Substitutions in a minibinder against complement C1q-like protein 4

The starting design is a helical minibinder of 81 residues. It lays its first two helices across the strands of its target, complement C1q-like protein 4 from oysters (Ostreidae), and also touches a helix near the start of the target sequence.

Starting design: MSLREEILLLVLQLQRAAARLVEEAEEEEDEEAEEEANRIVYIVHTYAMQILRAMNGEENNEEELVEEVAEIMREMMEELQ

Target: MQTTEELEAPQFFVEFSRDEFSPRPGQALEFDNILHDNMKSYDAMSGMYTFPLSGMYHVTVTMTVKRSTTMKLELMHNGDVVTSIEENYRGTSSKVISAREGDQLWVRKVNLGGSMLCKHTGFSGYLVSDMHTGMEDT

Folding the sequences together gives this model.
């Protein structure tokens, strides 16, 4: 049974605890409610997740926007855009990425307008494979 | 293993299944499959957060969450019809 390995692998789930807010463009979104962060690698003050272990991660951002306003978010891996969402109601985007220990994962608002995010906007990631273990040539 | 650990494992396993759908859709470059995988990711992620909030003893707005998921499911059913 490998259930202990799954529970110990890096994983985090964070969200906004406010019903509505308008984030500042260009800056990291500060998800203030840490629902789960087993490696204590998410810093709510900076909005940055620091990868505690190298590997492949499934990373997700999900947003709900006050209807009739458009929001564009970018999920950032260090300085690179991983994926983006641009919607006027709700959206999600996810990707499986390769990350190295110490890399940073964060979300930013791109659009300049006063768009408003709603509660249920969330940000998560978890290790799906350790590229350096169990890989052997025959 | 405790019930809390069992529930967390189920959440992680469901998330891993969604990740496989995303990877498969991206490898095939199938935009319809990517759209469907993203809808599944949204639902799975939303319920994962609700479950984690409940496990932490935090207040949930379950009625709003259920209504939101039901709306997504109705939209998916209309597209499949």
């Amino acid at each position: 049974m490998q259930t202990t390995e799954e529970l110990e692998a890096p994983q985090f789930f964070v969200e906004f605890s406010r019903d509505e807010f308008s984030p500042r463009p260009g800056q990291a979104l500060e998800f203030d409610n840490i629902l789960h962060d087993n490696m204590k690698s998410y810093d709510a003050m900076s909005g940055m997740y620091t990868f505690p272990l190298s590997g492949m991660y499934h990373v997700t951002v999900t947003m709900t926007v006050k209807r009739s306003t458009t929001m564009k978010l970018e999920l950032m891996h260090n300085g690179d855009v991983v994926t983006s969402i641009e919607e006027n109601y709700r959206g999600t985007s996810s990707k499986v990425i390769s990350a190295r220990e110490g890399d940073q994962l964060w979300v930013r608002k791109v659009n300049l307008g006063g768009s408003m995010l709603c509660k249920h906007t969330g940000f998560s990631g978890y290790l799906v494979s350790d590229m350096h273990t169990g890989m052997e040539d025959t | 293993m405790s019930l809390r650990e069992e529930i967390l494992l189920l959440v992680l396993q469901l998330q891993r299944a969604a990740a496989r759908l995303v990877e498969e859709a991206e490898e095939e470059e199938d935009e319809e499959a990517e759209e469907e995988a993203n809808r599944i990711v949204y639902i799975v992620h939303t319920y994962a957060m609700q479950i984690l909030r409940a496990m932490n003893g935090e207040e949930n707005n379950e009625e709003e969450l259920v209504e939101e998921v039901a709306e997504i499911m109705r939209e998916m059913m209309e597209e499949l019809q």

The binder's first helix runs from the target's Thr3 and Leu7 past Tyr126 to His58 and Val96. The second covers the target's Phe13, Leu35, Thr60 and Thr62. All structures and binding effects here are model predictions, and experiments might show otherwise. Each mutant is built on the best design so far, the current lead, and compared with it.

1. The binder's His45, in the second helix, rests against the target's Phe13, Thr60 and Gly122 and hydrogen-bonds to Thr62 and Ser124. Could p.His45Tyr boost affinity? No, it is predicted to reduce it. Tyrosine reaches the backbone of the target's Phe123 but loses the Phe13 contact and both original hydrogen bonds. The smaller histidine ring probably fits these hydroxyl groups better.

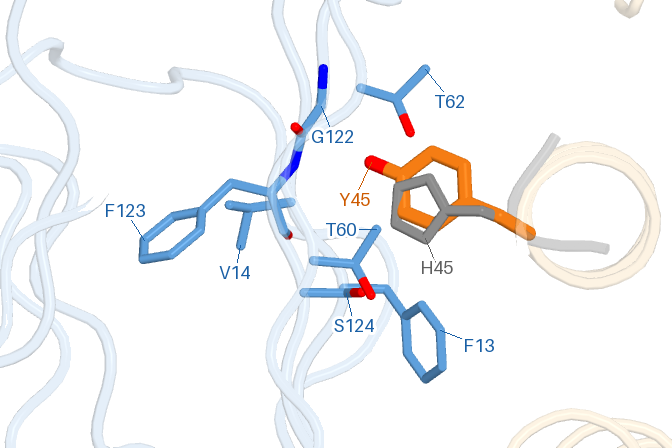
The site of p.His45Tyr, with the old side chain gray, the new one orange and target residues, including Phe13, Thr62 and Ser124, blue. Only one of the repeated predictions is pictured each time, with dashes for its possible hydrogen bonds; the text follows the consensus of the predictions, so the two can differ.

2. The binder's Leu8, in the first helix, touches the target's Leu7 and His36. How does binding shift, if at all, with p.Leu8Glu? It shows no real predicted shift. Glutamate keeps only the His36 contact, which suggests that a hydrophobic side chain is optional here.

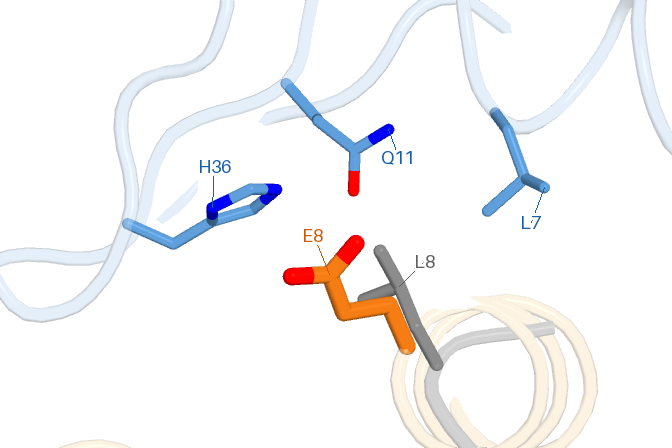
The site of p.Leu8Glu, with the target's Leu7, Gln11 and His36.

3. The binder's Val22, in the first helix, only grazes the target's Ser94. Does p.Val22Thr bring stronger binding? No, computed binding about matches the current lead. Threonine is similar in shape and just as peripheral, so its hydroxyl seems to add little.

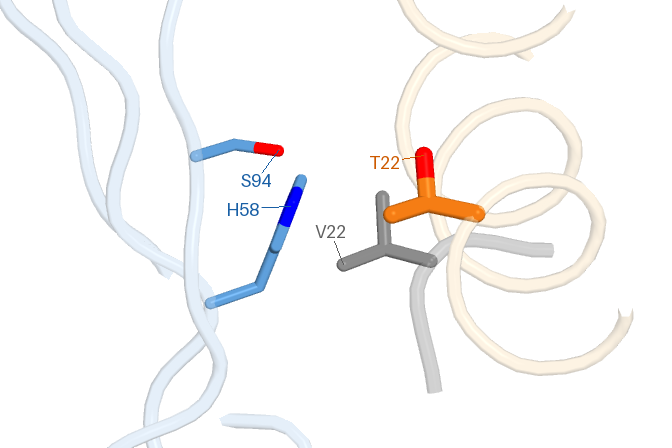
The site of p.Val22Thr, with the target's His58 and Ser94.

4. The binder's Arg53, in the second helix, forms a salt bridge with the target's Glu15 and leans on Leu35. Is the binder improved by p.Arg53Asp? It appears not; predicted binding worsens sharply. The mutant has no reliable pose, so its contacts are unknown. Plausibly, aspartate turns attraction to Glu15 into repulsion, where the binder's Glu58 already places a negative charge.

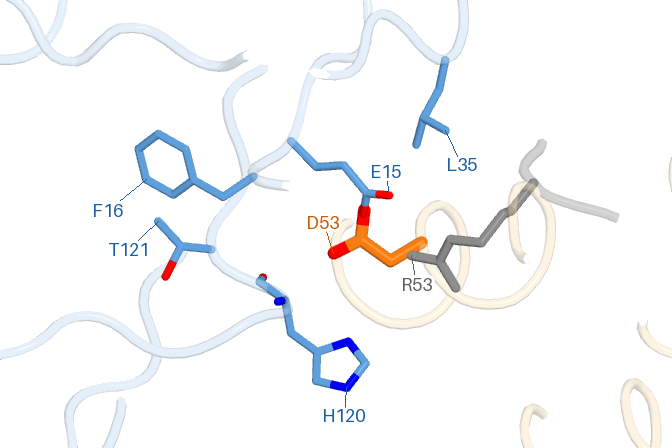
The site of p.Arg53Asp, overlaid on the current lead's pose, with the target's Glu15 and Leu35.

5. The binder's Arg16, in the first helix, lies on the target's Tyr126 and hydrogen-bonds to the backbone of Leu127 and Val128. Is there any benefit from p.Arg16Glu? Neither benefit nor harm is predicted. Glutamate stays on Tyr126 but loses those bonds and sits near the target's like-charged Glu6. New contacts along the second helix may compensate.

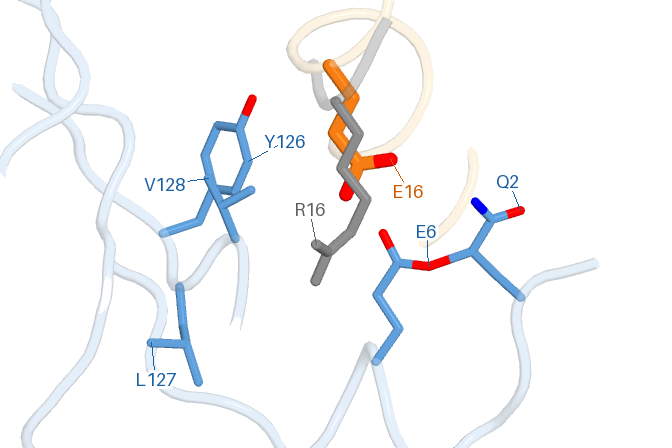
The site of p.Arg16Glu, with the target's Glu6, Tyr126, Leu127 and Val128.

6. The binder's Glu23, late in the first helix, touches the target's Val96. Is binding enhanced by p.Glu23Phe? Yes, modelled binding is greatly enhanced, and this mutant becomes the current lead. Phenylalanine makes no consistent target contact, so the contacts do not readily explain the gain. Removing a charge beside hydrophobic Val96 may help, as may a small repositioning: the binder's His45 now touches the target's Phe123, and its Met49 touches Thr121.

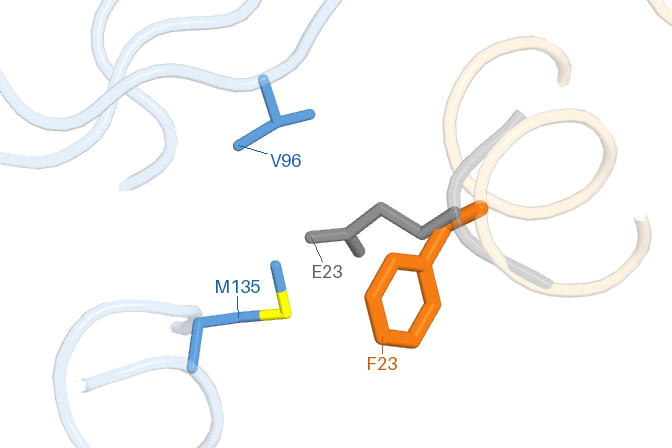
The site of p.Glu23Phe, with the target's Val96 and Met135.

7. In the current lead, the binder's Val41, in the second helix, sits against the target's Thr92. Could p.Val41Ala boost affinity? No, a large drop is predicted. Alanine scarcely reaches Thr92. The binder's Gln15 also loses a hydrogen bond to the target's Ser124, and its His45 loses contact with Phe13 and Phe123. Valine's bulk may help seat the helices.

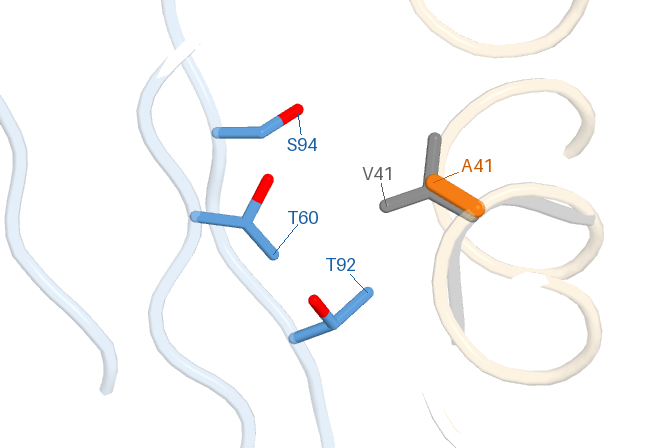
The site of p.Val41Ala, with the target's Thr60, Thr92 and Ser94.

8. The binder's Arg16 now forms a salt bridge with the target's Glu6, lies on Tyr126 and Val128, and hydrogen-bonds with Tyr126 and Leu127. How does binding shift with p.Arg16Phe? It shifts far downward in the prediction. The ring still touches Tyr126 and Val128, but those polar links vanish, and Gln15 and His45 lose the same contacts as in mutant 7. Since glutamate was tolerated in the starting design, ring bulk may matter more than lost charge.

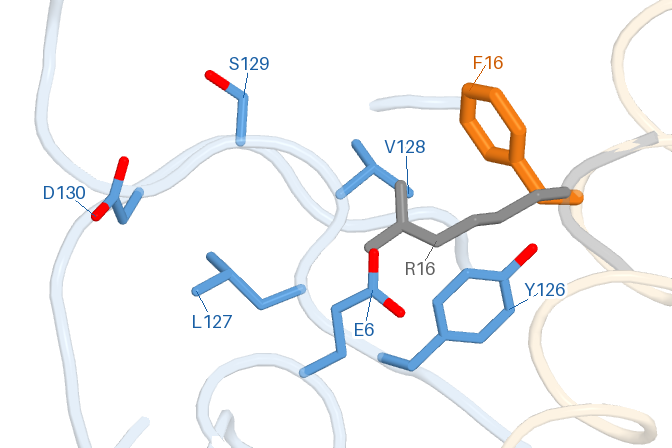
The site of p.Arg16Phe, with the target's Glu6, Tyr126, Leu127 and Val128.

9. The binder's Ala19, in the first helix, touches the target's His58. Does p.Ala19Val bring stronger binding? Yes, stronger binding is predicted, and this mutant becomes the current lead, retaining Phe23. Valine reaches both His58 and Ser94 of the target, probably filling space that alanine leaves empty. The binder's Phe23 now meets His58 too, and its Gln13 hydrogen-bonds to the target's Glu6.

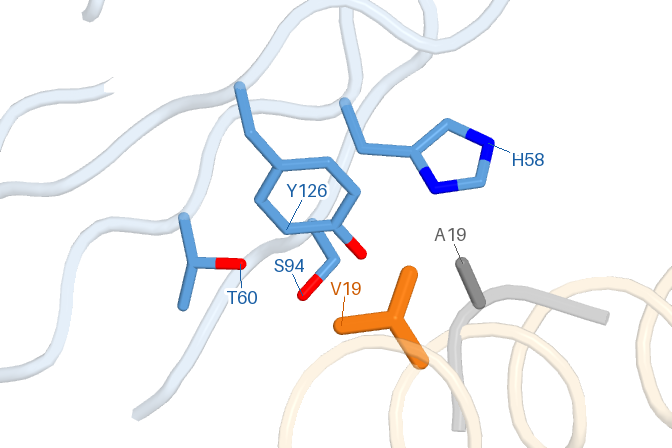
The site of p.Ala19Val, with the target's His58, Thr60, Ser94 and Tyr126.

10. The binder's Tyr42, in the second helix, rests on the target's Thr62 and Arg90 and hydrogen-bonds to Thr64. Is the binder improved by p.Tyr42Phe? It appears not; predicted binding hardly changes. Phenylalanine keeps the packing without the hydrogen bond, so the hydroxyl seems dispensable.

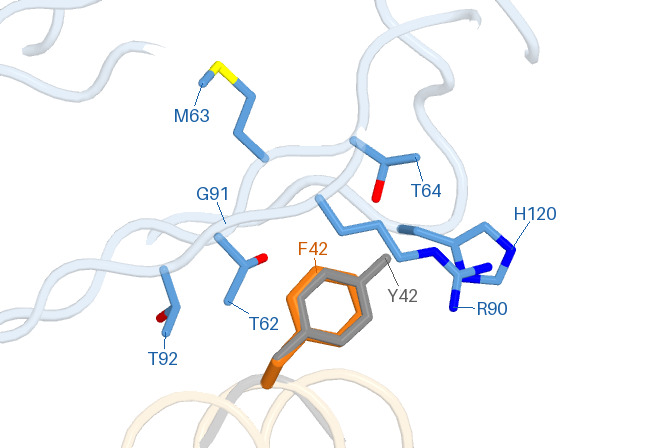
The site of p.Tyr42Phe, with the target's Thr62, Thr64 and Arg90.

11. The binder's Arg20, in the first helix, has no lasting contact with the target. Is there any benefit from p.Arg20Glu? None is predicted, and no harm either. Glutamate only brushes the target's His58, so charge probably matters little here. The binder's Arg16 loses its salt bridge to the target's Glu6, as it also does in mutant 10, without evident cost.

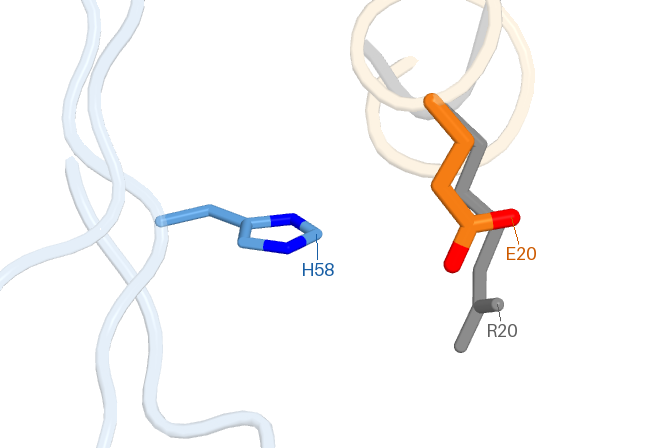
The site of p.Arg20Glu, with the target's His58.

12. The binder's Leu8 lies against the target's Leu7 and His36 in the current lead. Is binding enhanced by p.Leu8Ile? No, modelled binding is essentially unaltered. Isoleucine keeps both contacts. Together with the earlier glutamate, this suggests a permissive position.

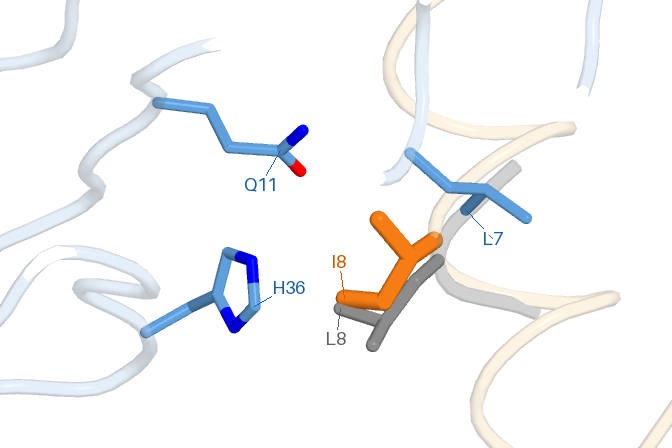
The site of p.Leu8Ile, with the target's Leu7, Gln11 and His36.

13. The binder's Leu52, late in the second helix, covers the target's Phe13 and Leu35. Could p.Leu52Met boost affinity? No, it is expected to stay level. Methionine covers the same hydrophobic patch, which apparently accepts either nonpolar shape.

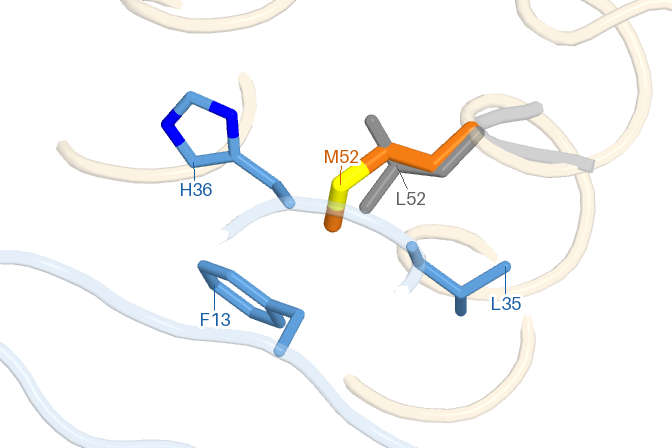
The site of p.Leu52Met, with the target's Phe13, Leu35 and His36.

14. The binder's Leu9, in the first helix, touches the target's Thr3 and Glu6. How does binding shift with p.Leu9Ala? It stays about where it was in the prediction. Alanine makes only glancing contact with the target's Thr3 and Leu7, so leucine's packing here seems to contribute little.

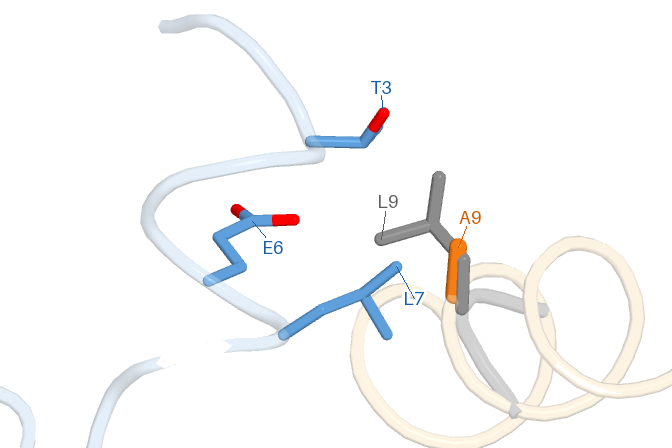
The site of p.Leu9Ala, with the target's Thr3, Glu6 and Leu7.

15. In the current lead, the binder's Arg16 pairs with the target's Glu6 and lies across Tyr126 and Val128. Does p.Arg16Lys bring stronger binding? No, computed binding weakens. Lysine keeps the salt bridge and the Tyr126 contact but misses Val128, and the binder's Gln13 loses its hydrogen bond to Glu6. Positive charge alone seems insufficient. Arginine's shape may suit the pose of the designs carrying Phe23, although no simple rule covers all the substitutions here.

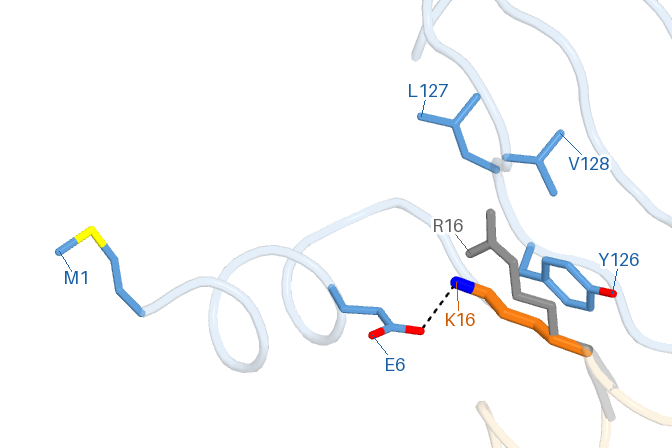
The site of p.Arg16Lys, with the target's Glu6, Tyr126 and Val128.

16. The binder's Leu9 still sits against the target's Thr3 and Glu6. Is the binder improved by p.Leu9Met? It appears not; predicted binding is much worse. Methionine touches the target's Thr3 and Leu7 and leaves Glu6, a small change that does not explain so large a loss. Since alanine is tolerated, the longer side chain may be hard to accommodate beside the target's helix.

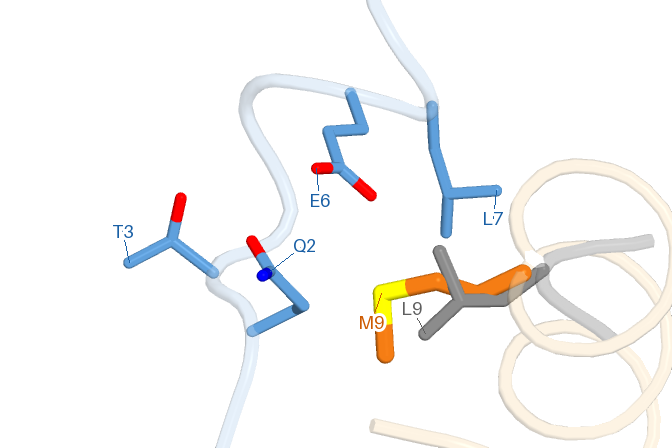
The site of p.Leu9Met, with the target's Thr3, Glu6 and Leu7.

The best design overall is mutant 9, p.Ala19Val/p.Glu23Phe. It is predicted to bind far better than the starting design, with a confidently modelled interface in which its Phe23 lies against the target's His58, Ser94, Lys95 and Val96.

Final design: MSLREEILLLVLQLQRAAVRLVFEAEEEEDEEAEEEANRIVYIVHTYAMQILRAMNGEENNEEELVEEVAEIMREMMEELQ

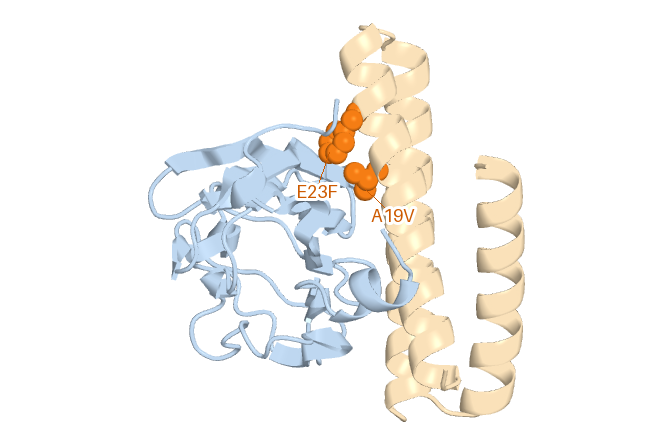
The final complex, with the target pale blue, the binder pale orange and the side chains that differ from the start as orange spheres.

For this target, the predictions favor hydrophobic coverage of the strands around His58, Ser94 and Val96, supplied by the binder's Val19 and Phe23. They favor keeping the binder's His45 beside the target's Thr62 and Ser124, its positively charged Arg53 opposite the target's Glu15, and its Arg16 across the target's Tyr126 and Val128. Binder position 41 prefers valine's bulk to alanine.

Elsewhere on the binder, either aromatic ring tested serves at position 42, and leucine or methionine at 52. Positions 8, 20 and 22 accept the substitutions tried, and position 9 takes leucine or alanine. The predictions argue against aspartate at 53, tyrosine at 45, alanine at 41, methionine at 9, and phenylalanine or lysine at 16.